# Designing a minibinder for a MarR-type protein

The site on this HTH marR-type domain-containing protein poses a mixed chemical problem: greasy helical surfaces lie among charged and polar side chains. A binder must cover the former without stranding the latter away from water or a partner.

Target sequence: MAIKETELIKLFFRTKPVRMLVTLKKGPKYATQVSKEIDCTYSHTIKLLDEFEELNLVTFKKQGRIKIINLTEDGEDLAHSVEGTLMKLSRIREKNKEE

Starting binder, 82 residues: DFKKELSKRLDKYIEVYDELIKNEPENAELFKEFKKVSKEAKRMLEKFADDEDIDEKEKKKVYLSLIIAMAQFQIIMELLEQ

Here is the predicted structure of the unmutated complex.
Amino acid sequence: MAIKETELIKLFFRTKPVRMLVTLKKGPKYATQVSKEIDCTYSHTIKLLDEFEELNLVTFKKQGRIKIINLTEDGEDLAHSVEGTLMKLSRIREKNKEE
Amino acid sequence: DFKKELSKRLDKYIEVYDELIKNEPENAELFKEFKKVSKEAKRMLEKFADDEDIDEKEKKKVYLSLIIAMAQFQIIMELLEQ
């Protein structure tokens, strides 16, 4: 495996990058929004977003002084698959709530 | 070797799913589905990891399958720890 693919796979040994994919699947966001939604410090969120950009999972679009984060085609493919898993798991949560 | 590390991780995921199938029979079919995803990722890893001439399209399928299997496991473990 090439170095880029190895680093991409290693990224997903951690839970917070998975949460970042799911959050960004909902639409374009600012870094502060991502930080709140994945329950991460702003500093850690910026570090993860930089890793995602290096791996071609996100792009940044500037509107004036503000950066908006968007998924790339590769990022969207991953997020779609992960979101499908979450939808399946929501059935387990609903059953557990009833008792 | 990174290939061996990934294979060991996938074996661990399969083992955890087998425990969940035994201990939560009401959700067993869903855990069996996730087990199949991990087993397919392992199969693809073993089939293509030593192929020096694997093209970029096939390589992408391998790493996407690995990432999906790992992401599924992470989400399931986080949900069960609630």

All structures and effects here are computed, and none has been confirmed by experiment. Each round edits the binder and is compared with the baseline, the best design so far.

## Round 1: E78→D

What does shortening this acid in helix 3 do?

Prediction: Binding is stronger. D78 keeps the salt bridge to target R19 and adds packing against target T15, while binder Q74 gains packing on target R14 and T15. The shorter acid may fit this polar patch more snugly. D78 joins the baseline.

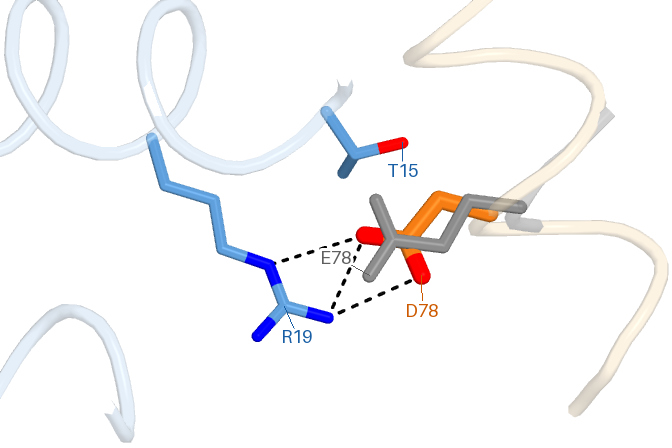
E78→D beside target T15 and R19, with the old side chain gray, the new one orange and target residues blue. Throughout, dashed lines are the polar contacts of just the one model drawn; some don't hold up in repeat predictions, and the text doesn't count them.

## Round 2: R9→Q

How does a neutral amide fare in place of this helix 1 arginine?

Prediction: Affinity falls, so R9 stays. Arginine lies against target F13, whereas glutamine finds no lasting partner, and binder Q74 loses its hydrogen bond to target T15. Arginine's long side chain probably covers the ring better.

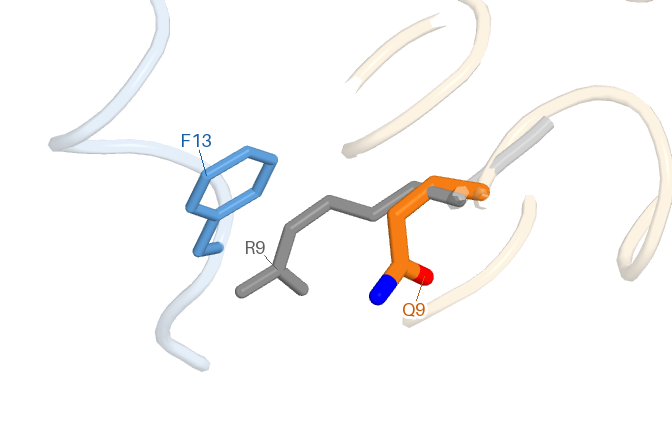
R9→Q beside target F13.

## Round 3: E5→A

What follows from trimming this helix 1 glutamate?

Prediction: The edit weakens binding and is dropped. Binder E5 only grazes target F13, and alanine makes no steady contact. Farther off, binder Q82 loses its hydrogen bond to target R93. The local contacts explain little here.

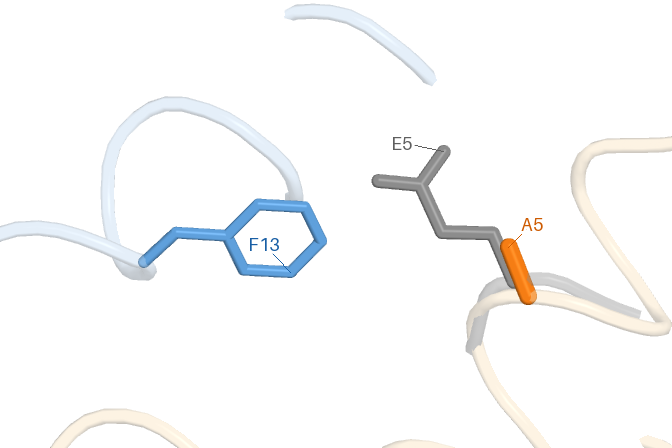
E5→A beside target F13.

## Round 4: N27→Y, L79→V

What if helix 2 gains a ring and helix 3 a smaller side chain?

Prediction: Affinity rises, and both edits carry forward. Y27 meets target I92 as asparagine did, and V79 keeps leucine's contacts with target L89 and R93. Tyrosine may cover the greasy isoleucine better, but the partners are unchanged and neither edit can be credited alone.

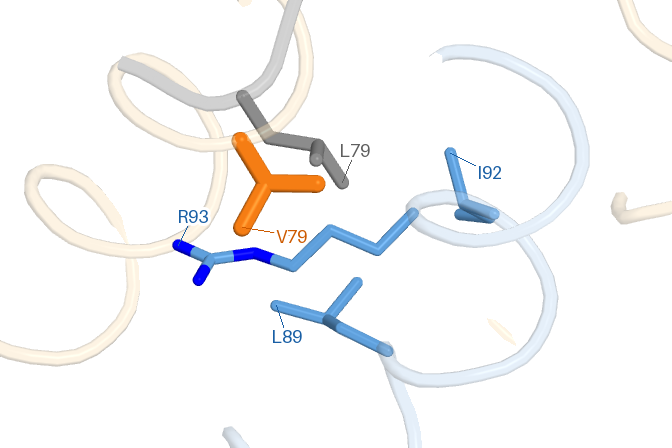
L79→V beside target L89, I92 and R93.

## Round 5: L6→M, E26→N, F48→P, A71→Y

How do these edits across all three helices fare?

Prediction: Binding is much weaker, and the set is discarded. No reliable bound arrangement emerges. In the baseline, L6 touches target F13, E26 pairs with target K95 and A71 sits against target F12. Tyrosine may crowd that last spot, and proline may disrupt helix 2.

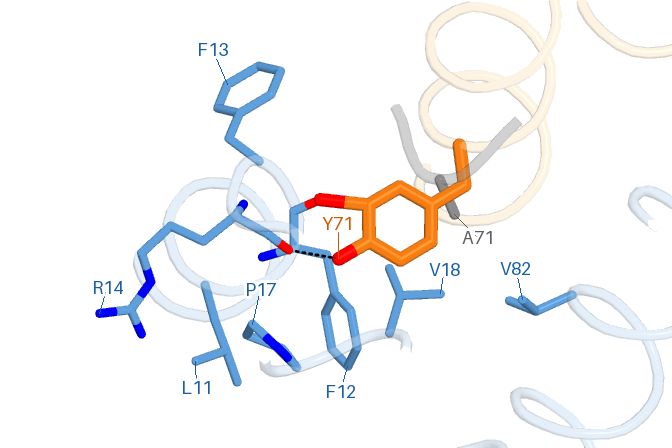
A71→Y amid target L11, F12, F13, R14, P17, V18 and V82.

## Round 6: R9→L, L30→Y, L66→W, M70→Y

What happens with a leucine and three new aromatic rings?

Prediction: Affinity falls sharply, leaving the baseline unchanged. The binder's placement becomes too uncertain to assign contacts. Previously, M70 rests on target F12 and F13, and L66 brushes target I9. Bulky rings could overfill this patch, though no edit is isolated.

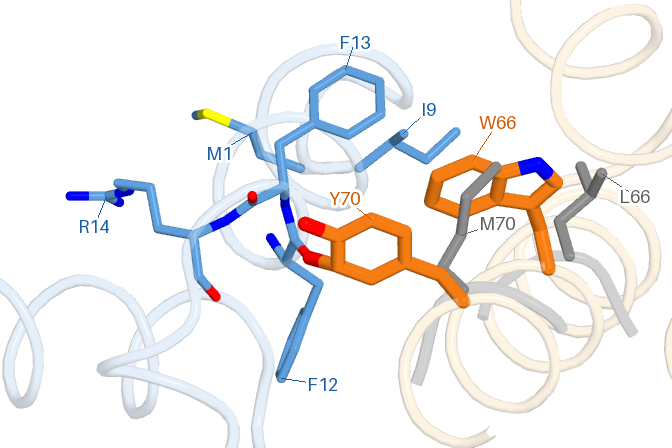
M70→Y and L66→W near target M1, I9, F12, F13 and R14.

## Round 7: R9→Q, Y27→F, Q74→R, V79→F

What comes of exchanging arginine and glutamine while adding two phenylalanines?

Prediction: The combination weakens binding and is set aside. Q9, F27 and F79 keep their predecessors' partners, but R74 lacks glutamine's hydrogen bond to target T15. Binder F2 and L6 both leave target F13, so poorer coverage of that ring may contribute.

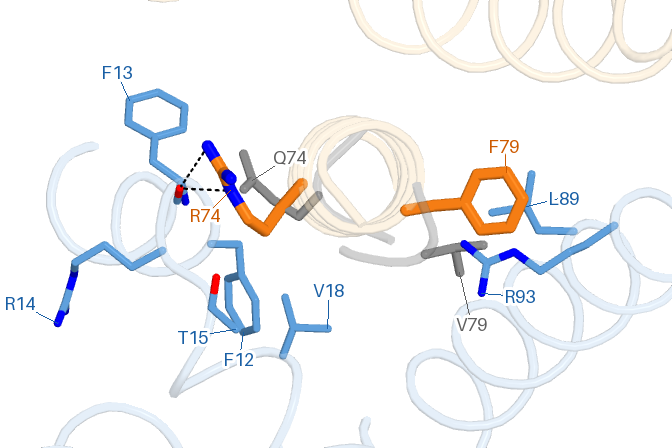
Q74→R and V79→F near target F12, F13, R14, T15, V18, L89 and R93.

## Round 8: L30→F, F31→V, Y63→H, Q74→R

How does the binder respond to these edits in helices 2 and 3?

Prediction: Binding is far weaker, so none is kept. F30 still meets target K88 and I92, and H63 adds target I9. However, the hydrogen bond from position 74 to target T15 disappears, as does binder E33's salt bridge to target K88. Position 31 has no steady target contact, so shrinking it might disturb the binder's own core.

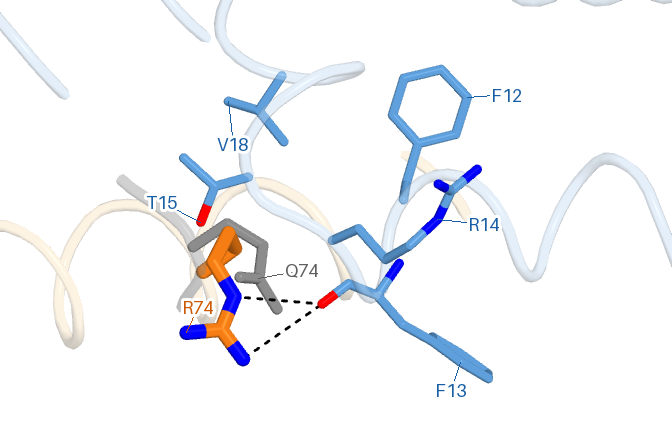
Q74→R beside target F12, F13, R14, T15 and V18.

## Round 9: R9→Q, Q74→R

What does the arginine and glutamine exchange do by itself?

Prediction: Affinity falls steeply, and the baseline stands. Q9 lets go of target F13. R74 holds on to F13 but loses target R14, T15 and V18, and binder D78 no longer pairs with target R19. R9→Q is unfavorable alone, so the blame cannot simply go to R74.

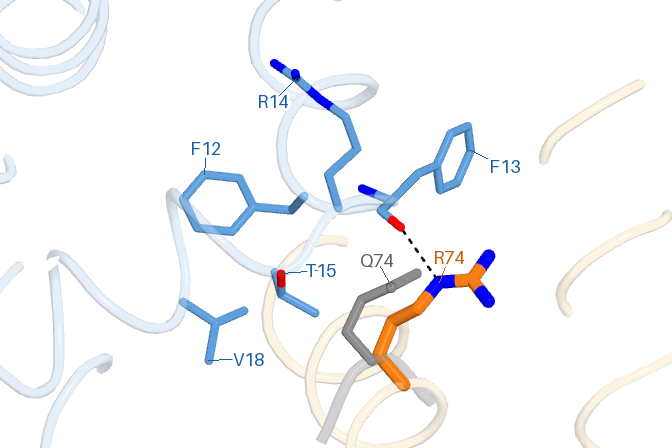
Q74→R near target F12, F13, R14, T15 and V18.

## Round 10: L30→Y, D78→E

What if position 30 gains a ring and the longer acid returns?

Prediction: Binding is weaker, and both edits are dropped. Y30 keeps leucine's partners, target K88 and I92. E78 still pairs with target R19 but leaves target T15, which also loses its hydrogen bond to binder Q74. This agrees with round 1, though tyrosine may share the cost.

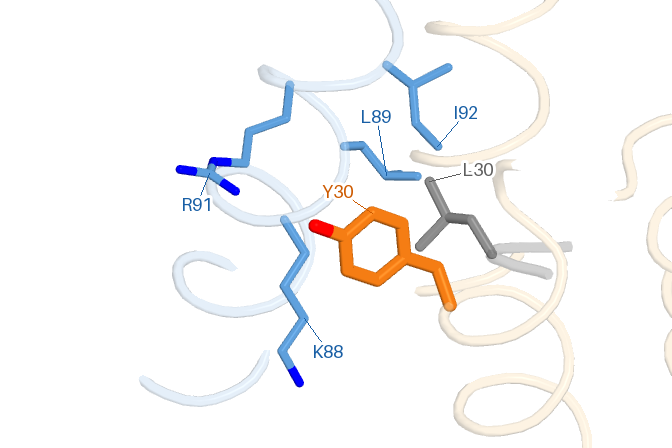
L30→Y beside target K88, L89, R91 and I92.

## Round 11: F2→Y, L6→A, Y63→H, V79→I

How do these edits in helices 1 and 3 play out?

Prediction: They greatly weaken binding and are not retained. Y2 loses phenylalanine's contacts with target M1, K10 and F13, while A6 hardly reaches F13. H63 gains a hydrogen bond to target E5, and I79 keeps valine's partners. Uncovering F13 plausibly matters, especially as binder Q74 also loses its bond to that residue's backbone.

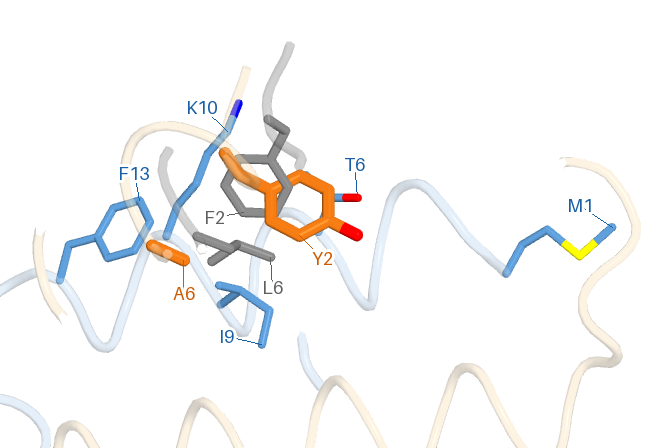
F2→Y and L6→A near target M1, T6, I9, K10 and F13.

## Round 12: F2→L, Y63→R, I68→N, Q74→R

What results from a smaller side chain in helix 1 and three polar ones in helix 3?

Prediction: Affinity rises sharply, and all four edits enter the baseline. R63 forms a salt bridge with target E5, which tyrosine merely touched. N68 turns isoleucine's packing on target S81 into a hydrogen bond. L2 meets target T6, E7 and K10, and R74 lies along target F13, R14, T15 and V18 without glutamine's hydrogen bonds. Better polar matching may explain the gain, but no edit is isolated, and R74 also appears in three weaker designs.

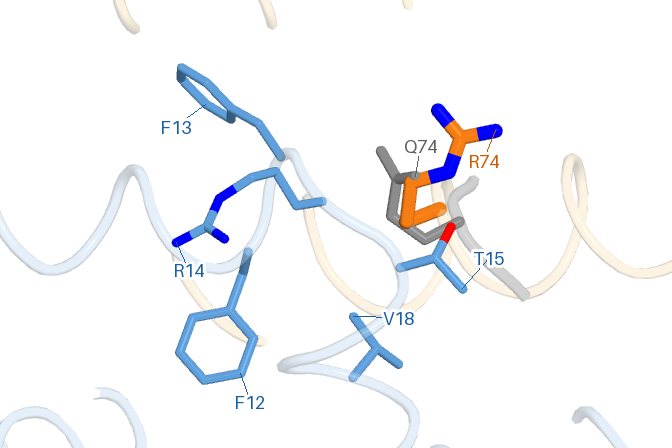
Q74→R alongside target F12, F13, R14, T15 and V18.

## Round 13: R63→F, I75→V

What do a phenylalanine and a valine do in helix 3?

Prediction: Binding is weaker, so the pair is dropped. F63 touches target E5, I9 and L55 but cannot form arginine's salt bridge. V75 keeps target V18 and L86 while losing R19 and V82. Either edit could be responsible.

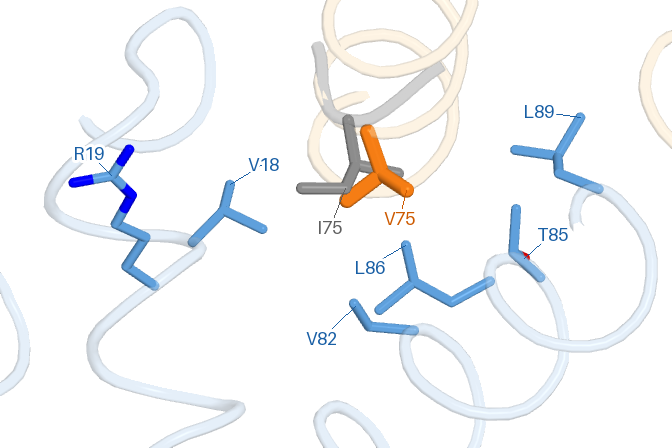
I75→V among target V18, R19, V82, T85, L86 and L89.

## Round 14: E5→L, R9→Q, K60→Y, A71→L

What if three charges go and position 71 grows?

Prediction: A large fall in affinity rules out this set. Binder E5 and K60 give up salt bridges to target K10 and D74, and Q9 only skims target F13. Where alanine touched target V18, L71 meets target F12, P17, L78 and V82. The binder shifts position, perhaps to make room for leucine.

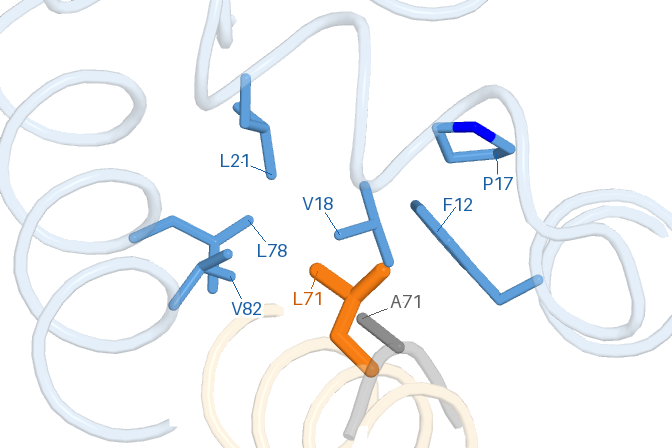
A71→L amid target F12, P17, V18, L21, L78 and V82.

## Round 15: I75→V

What does this helix 3 edit do alone?

Prediction: Affinity is essentially unchanged, and I75 stays. Valine keeps target V82 and L86 but loses V18 and R19, while binder D78 trades its salt bridge to target R19 for a hydrogen bond to target T15. This tolerance points to R63→F as the likelier cost in round 13.

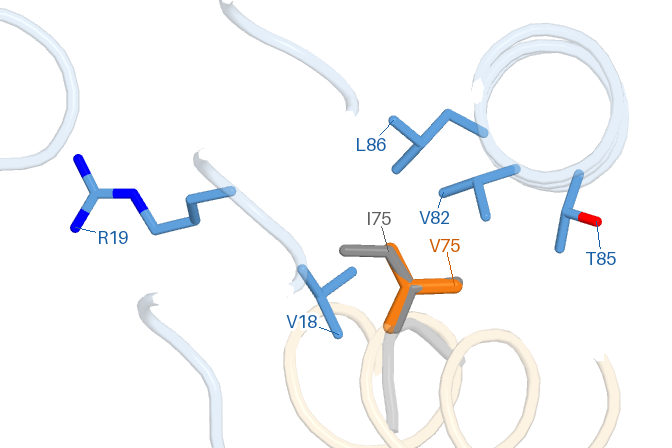
I75→V among target V18, R19, V82, T85 and L86.

## Round 16: R9→F, E33→D, A71→P, R74→F

How do two phenylalanines, a shorter acid and a proline fare?

Prediction: Binding is much weaker, and the baseline holds. No dependable complex emerges. The edits replace both arginines lying on target F13 and shorten the partner of target K88. Proline may also distort helix 3 beside target V18, though the causes cannot be separated.

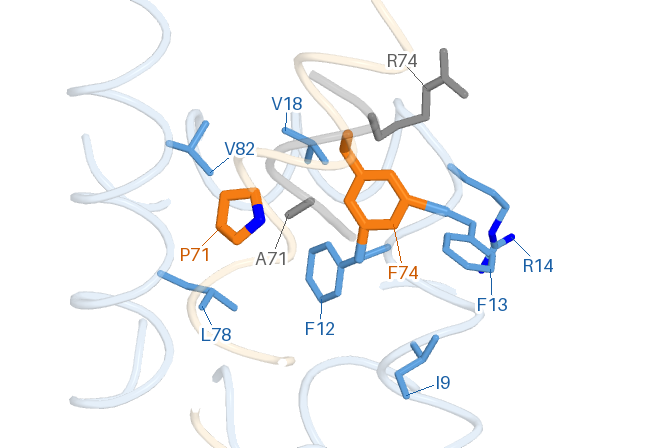
R74→F and A71→P near target I9, F12, F13, R14, V18, L78 and V82.

## What this target wants

The best design comes from round 12, with far stronger predicted binding than the start. It carries F2→L, N27→Y, Y63→R, I68→N, Q74→R, E78→D and L79→V.

Final sequence: DLKKELSKRLDKYIEVYDELIKNEPEYAELFKEFKKVSKEAKRMLEKFADDEDIDEKEKKKVRLSLINAMAQFRIIMDVLEQ

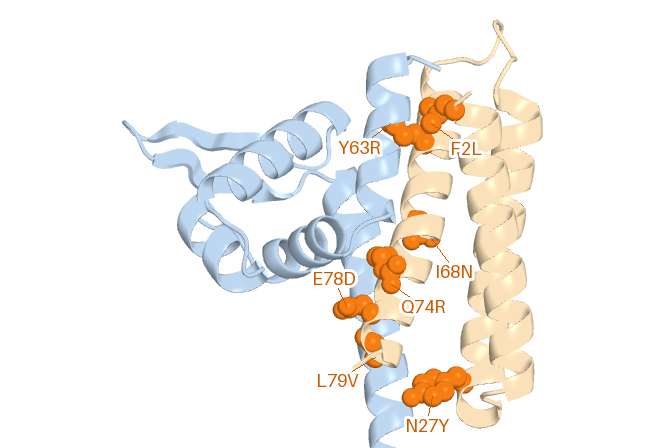
The final complex, with the target pale blue, the binder pale orange and side chains that differ from the start as orange spheres.

The predictions favor a largely hydrophobic interface centered on binder helix 3. Binder L6, R9, I67, M70 and R74 cover the patch around target I9, F12 and F13, although R74 succeeds in only one combination. Isoleucine or valine suits binder position 75, while Y27, L30 and V79 cover target L89 and its neighbors.

Around this core, the favored design matches charges and polar groups: binder R63 with target E5, K60 with target D74, E5 with target K10, E33 with target K88, and N68 and Q72 with target S81. A short acid at binder position 78 suits target T15 and R19.

The predictions argue against glutamine at binder position 9 and alanine at 5. Less certainly, since these come only in groups, they discourage enlarging A71, putting large rings at 30, 66 or 70, and placing proline within a helix.